Student: The target is a DUF4352 domain-containing protein from Thermomonosporaceae, with this sequence: MRLSTRLATTAAALLLAAGALTGCSPLGGESSSAGARSGGSAGEAVAEGEPGFDNTGEPVTKGTFDSPIAPGAKVDIAIMGLKVRGRLATLLTQFTPRIPPGGEDNPNPYELNGRNGLGTSLIDPVNLKRYVVVKDSGGKELETHDIFTHIANNQTGNFSYTFAAPPENVKAVDVQIGSWPTFRNIPVER

The binder is a nanobody that starts as: QVQLVESGGALVQPGGSLRLSCAASGFTVSSYSMRWYRQAPGKEREWVATISSGSDFRAYEDSVKGRFTISRDDARNTVYLQMNSLKPEDTAVYYCAKVDWYPGGFGPKMSWGQGTQVTVSS

Computed backbone of the complex, before any changes:
Amino acid sequence: MRLSTRLATTAAALLLAAGALTGCSPLGGESSSAGARSGGSAGEAVAEGEPGFDNTGEPVTKGTFDSPIAPGAKVDIAIMGLKVRGRLATLLTQFTPRIPPGGEDNPNPYELNGRNGLGTSLIDPVNLKRYVVVKDSGGKELETHDIFTHIANNQTGNFSYTFAAPPENVKAVDVQIGSWPTFRNIPVER
Amino acid sequence: QVQLVESGGALVQPGGSLRLSCAASGFTVSSYSMRWYRQAPGKEREWVATISSGSDFRAYEDSVKGRFTISRDDARNTVYLQMNSLKPEDTAVYYCAKVDWYPGGFGPKMSWGQGTQVTVSS
């Protein structure tokens, strides 16, 4: 699947986003000061560098947590949003491993969680209901696989999880990922 | 063309109040999730508040809960942030953002205004 990556959209640009040098540096300071966002995300052909345009998302919430992968290791986890389309809701997240020198340099989220599956779920505090990732007709979870998807240390990887959409009266949910503390009050964006 | 113009930022004393406005053109604010972010000097931009599309559901970052209220006026195509009990740590440039989700599952894409400066100082 050649995402029209790019050719070119993973760079910083990426604004996050961009494979070709776009010449947009005056417009956004998407410089190294923004940190090494993973791969300047690829995407549809978007107009880059125009004033007011930003094809990089900002999280709703984020945190830095201990990772059991190694002593002193951390992981940055960001919740980018939870979007309903039809009967499904998709949670978009980002992981950035922070492993001390000499440790694993290309972990996956399974390893970051101490070699346990993430069990990513939504908790509806109104109806006291837990949502798990839905499966397709072949029984495969609609999610980014936590073992087969690796993230270079100190770089950011994108992970998605699809659930049944909560009822319309549920405006926010809590999000549980792996062994890490619950992300509370995440808006359901419809 | 999507445009967002923030206004209402000012210098205020601690404990004061401000109301920020985000006038939108090129789209209907009620059709999209709208967010406020802020950025203090030398810090990363941080999320402040969200109002959901199609409803009046509102969510807030913990440090502003009970003090800030996001709202919208569909007739004026404008989003507001009412800020009460302001503290020095609320000093930042405040940005309004339209949240756009690509059909291919990439996202979110943000469209930003230029921001409005809020300074809380005695």

Which site are we looking at?

Tutor: A patch of the target's strands and neighbouring loops. Numbering runs sequentially along each chain, without an antibody scheme. All structures and outcomes here are computed rather than measured, so real binding may differ.

Student: The first candidate changes the binder's Ala59 to Phe, in CDR2. What happens?

Tutor: Predicted affinity falls, so the start remains our baseline, the best design so far. Neither version can be placed reliably on the target, so contacts cannot explain why.

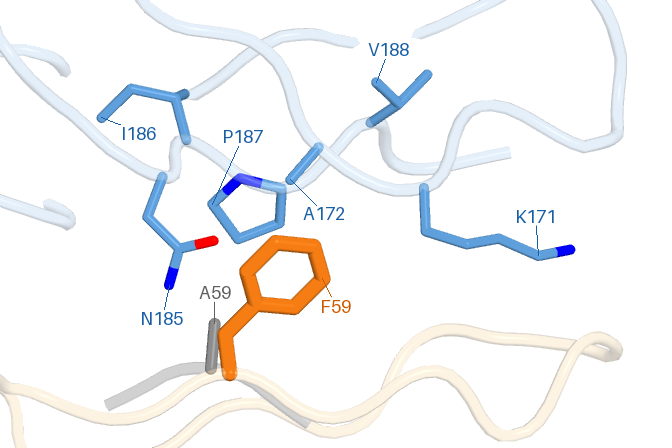
Ala59 to Phe, with the old side chain gray, the new one orange and target residues, including Asn185 and Pro187, blue. These views use one predicted model apiece and draw its polar contacts as dashes; only those that persist from model to model count as bonds in the text.

Student: And Pro108 to Phe, in CDR3?

Tutor: That is a large predicted gain, and it becomes the baseline. The binder now has a credible pose, with Phe108 against the target's Gly57, Met80 and Leu92. The ring probably anchors the loop on this hydrophobic patch.

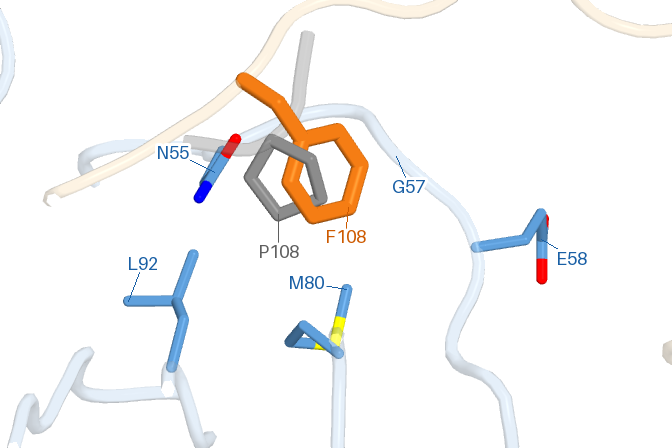
Pro108 to Phe, with target Gly57, Met80 and Leu92.

Student: What about Tyr102 to Gly, in the same loop?

Tutor: Predicted affinity rises sharply, and the change is kept. Tyrosine only grazes the target's Ser41 and Arg85, whereas glycine hydrogen-bonds to Arg85 through its backbone. The binder shifts, trading some contacts for bonds from its Ser52 and Asp62 to the target's Arg190 and Asn185. Removing bulk may let it settle better.

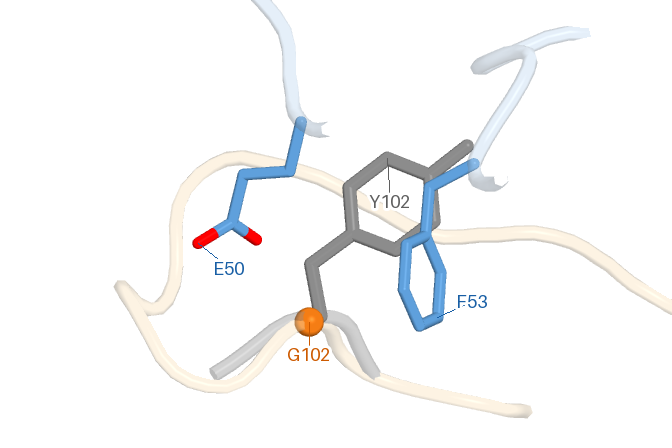
Tyr102 to Gly, with target Glu50 and Phe53 and the old binder overlaid on the new pose.

Student: How does Lys109 to Ser fare, also in CDR3?

Tutor: Predicted affinity holds level, and the baseline stays. Either residue merely brushes the target's loop around Phe53 and Asp54.

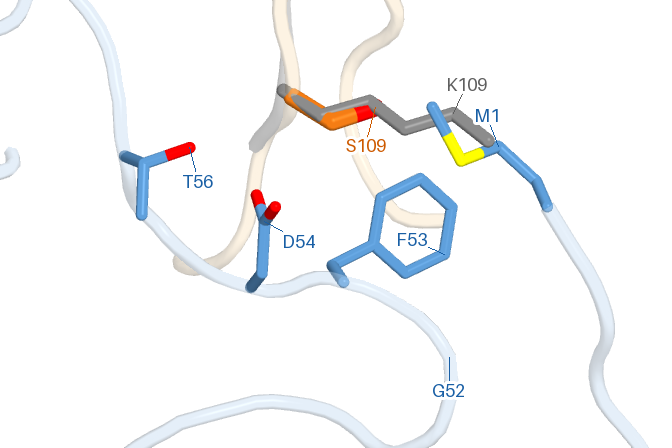
Lys109 to Ser, with target Gly52, Phe53 and Asp54.

Student: Back in CDR2, what does Phe57 to Glu do?

Tutor: Little difference is expected, so it is not adopted. Packing against the target's Lys171 and Val188 is lost, and the new acid sits near the like-charged target Glu168. A new backbone bond from binder Trp101 to target Arg85 may compensate.

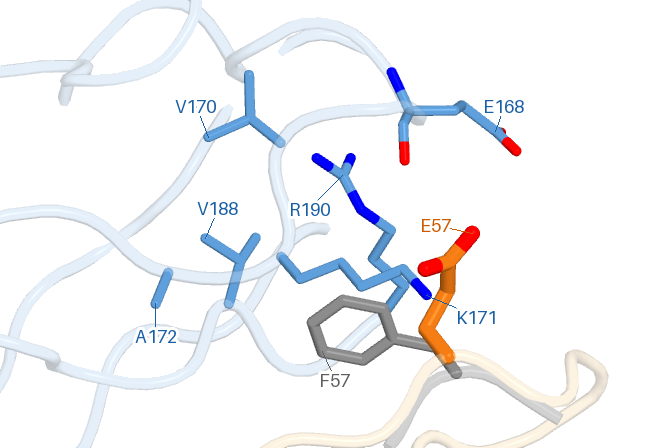
Phe57 to Glu, with target Glu168, Lys171 and Val188.

Student: And Phe106 to Tyr, in CDR3?

Tutor: The prediction is essentially unchanged, so Phe stays. Both rings rest against the target's Glu50. Tyrosine adds a backbone bond to it and touches target Ser160 instead of Gly49, without evident benefit.

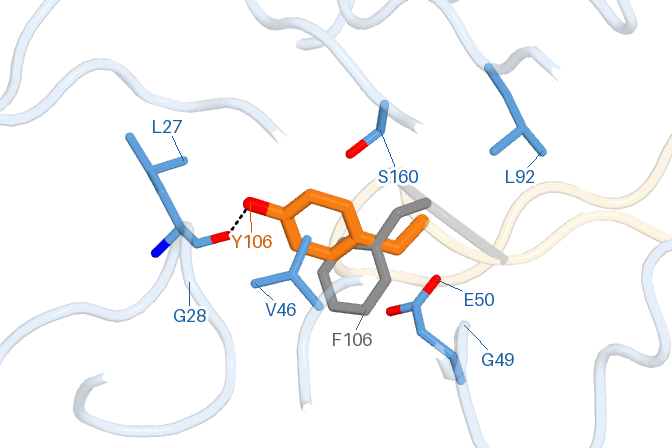
Phe106 to Tyr, with target Gly49, Glu50 and Ser160.

Student: Suppose Arg35 to Asn in CDR1 comes with Trp101 to Leu and Gly105 to Asn in CDR3?

Tutor: Together they are expected to reduce affinity greatly, and no reliable pose remains. In the baseline, Arg35 forms a salt bridge with the target's Glu189, while Trp101 hydrogen-bonds to that acid and lies against target Gly81, Lys83 and Leu92. Binder Gly105 hardly makes contact. The blame cannot be assigned to one change.

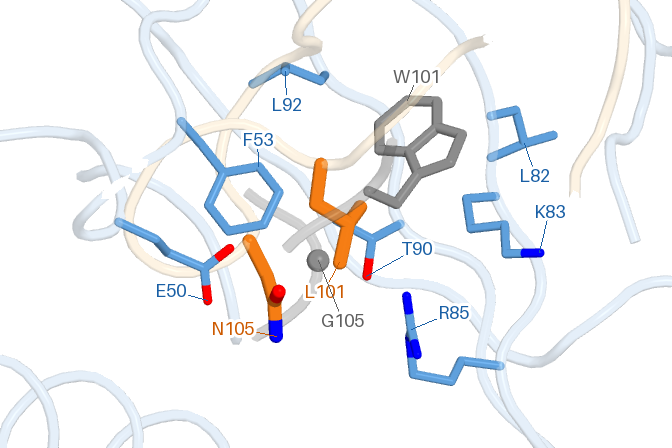
Trp101 to Leu and Gly105 to Asn, overlaid on the earlier pose, with target Lys83, Thr90 and Leu92.

Student: What of Gly107 to Lys, in CDR3?

Tutor: It is a predicted loss. Lysine reaches the target's Phe53 and Asn55, but the backbone bonds from binder positions 107 and 104 to target Glu50 disappear. Glycine may allow a loop shape that lysine disturbs.

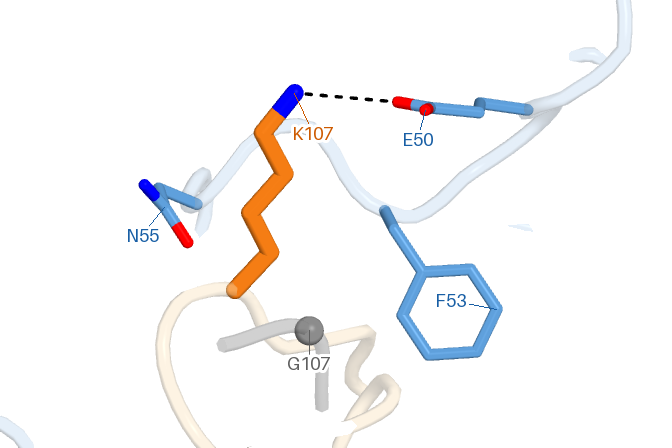
Gly107 to Lys, with target Glu50, Phe53 and Asn55.

Student: What if Phe57 to Asp is combined with Asp100 to Asn and Lys109 to Ser?

Tutor: This candidate is expected to enhance affinity and becomes the baseline. Asp57 exchanges ring packing for salt bridges with the target's Lys171 and Arg190. In CDR3, Asn100 still touches target Phe53 and adds a hydrogen bond to Glu50, where shedding a negative charge plausibly helps. Ser109 now bonds to the backbone of target Pro51 and Gly52. Elsewhere, binder Val2 and Tyr32 gain contacts, while some CDR3 contacts with target Glu50 go. No single change earns the credit, and Ser109 alone is neutral.

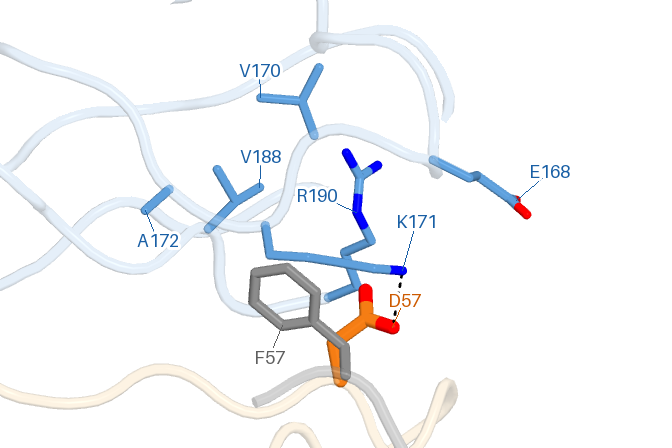
Phe57 to Asp, with target Lys171 and Arg190.

Student: From there, how does Phe108 to Asp do?

Tutor: Predicted affinity falls steeply. Phenylalanine covers the target's Met80 and Leu92 and bonds through its backbone to Asn55. Aspartate keeps only the Leu92 contact, and the pose moves. A small charged group probably suits this greasy patch poorly.

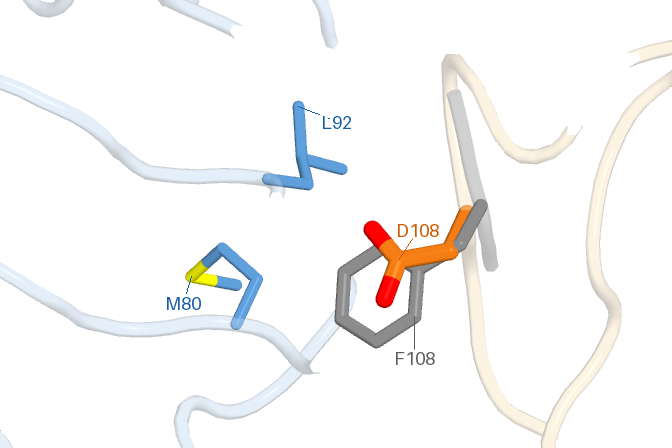
Phe108 to Asp, with target Met80 and Leu92 and the old binder overlaid on the new pose.

Student: And Ser53 to Glu and Arg58 to Tyr in CDR2, together with Trp101 to Arg?

Tutor: A large predicted loss follows, with no dependable pose. In the baseline, Ser53 bonds to the backbone of target Arg190, Arg58 only skims target Lys171, and Trp101 nestles among target Glu44, Gly81, Lys83 and Leu92. Arginine might be unwelcome beside that lysine, but the changes cannot be separated.

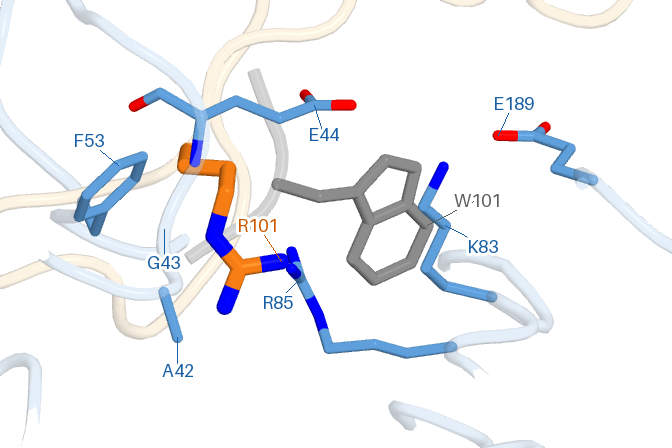
Trp101 to Arg, overlaid on the earlier pose, with target Glu44, Lys83 and Arg85.

Student: How about Asp57 to Tyr, Gly102 to Trp and Phe106 to Val?

Tutor: That set is expected to hurt badly. Tyr57 still touches the target's Lys171 and Arg190 but cannot form salt bridges. Trp102 presses against target Glu50, Pro51 and Gly52, while Val106 loses the ring's packing on target Thr90 and Ser160. The binder shifts, and any of these could contribute.

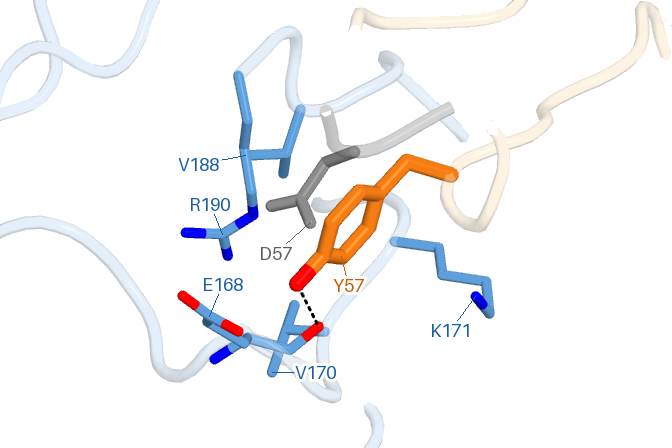
Asp57 to Tyr, with target Glu168, Lys171 and Arg190.

Student: What does Trp101 to Asn do alone?

Tutor: It is expected to reduce affinity markedly. Tryptophan's broad packing and its bonds to the target's Glu44 and Glu189 give way to faint contact with Lys83 and Arg85, and the pose changes. Asparagine seems too small and polar to fill the space.

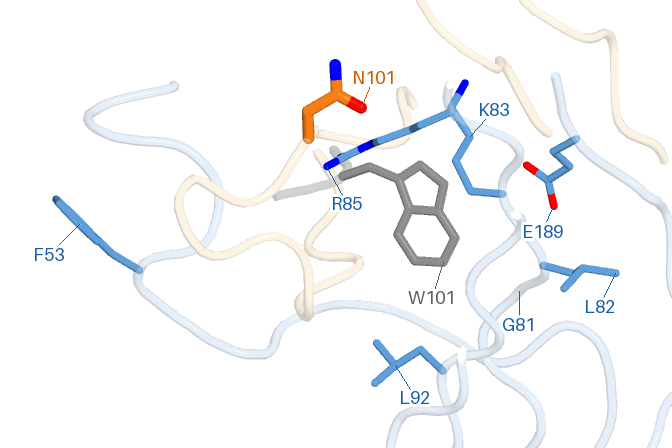
Trp101 to Asn, with target Lys83, Arg85 and Glu189.

Student: And Asp57 to Trp?

Tutor: Here predicted affinity falls. The ring lies along the target's Lys171, Pro187 and Val188, but the salt bridges vanish. Packing apparently cannot replace them. Since glutamate forms no such bridges and only matches phenylalanine, the charge's placement probably matters.

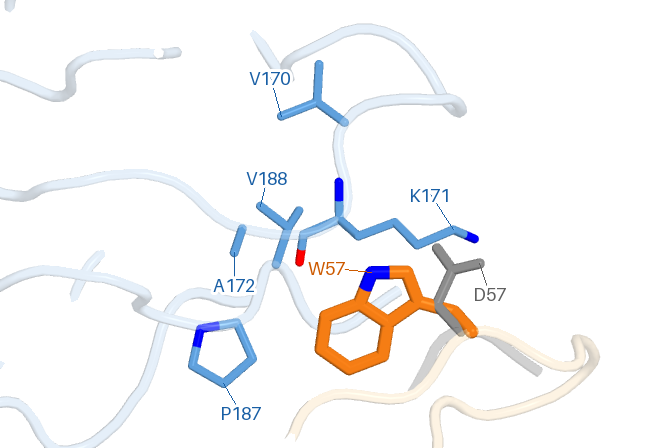
Asp57 to Trp, with target Lys171, Pro187 and Val188 and the old binder overlaid on the new pose.

Student: What happens with Gly104 to Ser, in CDR3?

Tutor: Neither gain nor loss is predicted, so the baseline stands. A backbone bond to the target's Thr90 is swapped for bonds to its Glu50, while binder Val2 and Tyr32 lose contacts. It looks like an even trade.

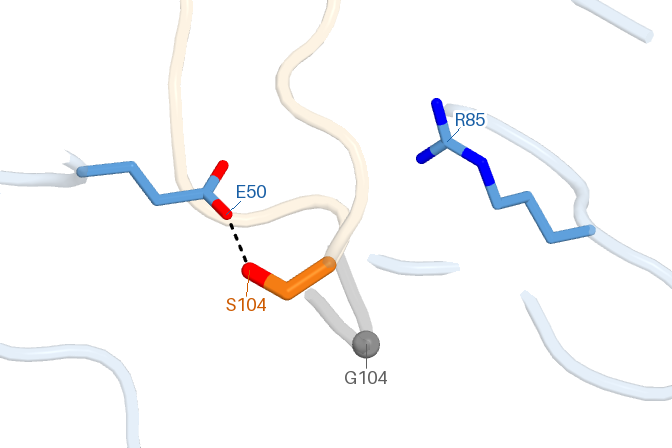
Gly104 to Ser, with target Glu50 and Arg85.

Student: And Arg35 to Gln?

Tutor: The predicted loss is large. Arginine pairs with the target's Glu189 and bonds to the backbone of its Met80; with glutamine, the binder cannot be placed with confidence. A shorter, neutral side chain presumably cannot do both jobs, which also fits the candidate carrying asparagine here.

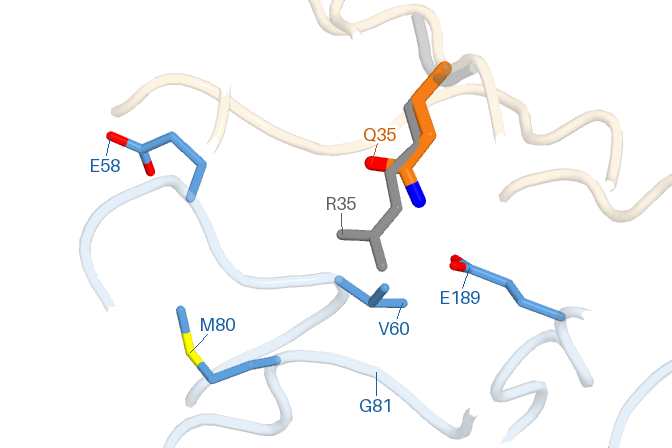
Arg35 to Gln, overlaid on the earlier pose, with target Met80 and Glu189.

Student: How does Ser109 to Phe compare?

Tutor: Predicted affinity is about the same, and serine stays. The ring spreads over the target's Val46 and Glu50 through Phe53, but gives up serine's hydrogen bonds to that loop. The position appears tolerant.

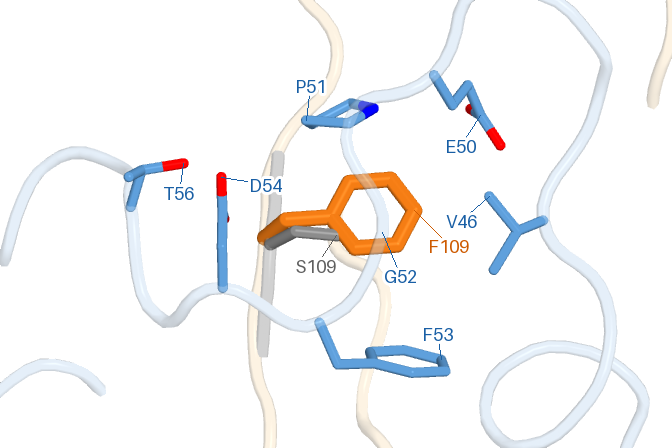
Ser109 to Phe, with target Val46, Pro51 and Phe53.

Student: What about Trp101 to Phe?

Tutor: No appreciable change is expected, and the baseline keeps tryptophan. Phenylalanine preserves packing against the target's Glu44, Lys83 and Leu92, though it cannot hydrogen-bond to Glu189. Set beside asparagine, this suggests aromatic bulk matters more than that bond.

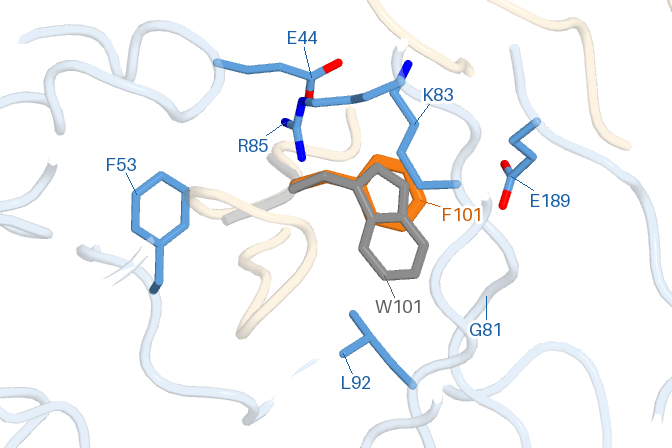
Trp101 to Phe, with target Glu44, Lys83, Leu92 and Glu189.

Student: Which design comes out best overall?

Tutor: The one carrying Phe57 to Asp, Asp100 to Asn, Tyr102 to Gly, Pro108 to Phe and Lys109 to Ser. It has a confidently modelled interface and a large predicted gain over the start. Its sequence is: QVQLVESGGALVQPGGSLRLSCAASGFTVSSYSMRWYRQAPGKEREWVATISSGSDDRAYEDSVKGRFTISRDDARNTVYLQMNSLKPEDTAVYYCAKVNWGPGGFGFSMSWGQGTQVTVSS

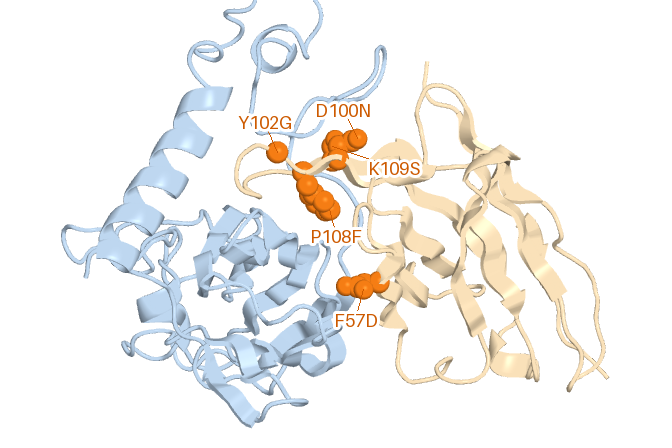
The whole complex, with the target pale blue, the binder pale orange and side chains that differ from the start as orange spheres.

Student: So what does this target want from a binder?

Tutor: The predictions favor phenylalanine at binder position 108 over the target's Met80 and Leu92, an aromatic ring at 101 against the target's Lys83 and Leu92, and arginine at 35 paired with the target's Glu189. They also favor glycine at binder positions 102 and 107 and, less conclusively, aspartate at 57 near the target's Lys171 and Arg190.

The binder has some freedom at 109, and accepts serine at 104 or tyrosine at 106. The predictions argue against small polar replacements for the rings at 101 and 108, neutralizing Arg35, and adding bulk at 57, 102 or 107.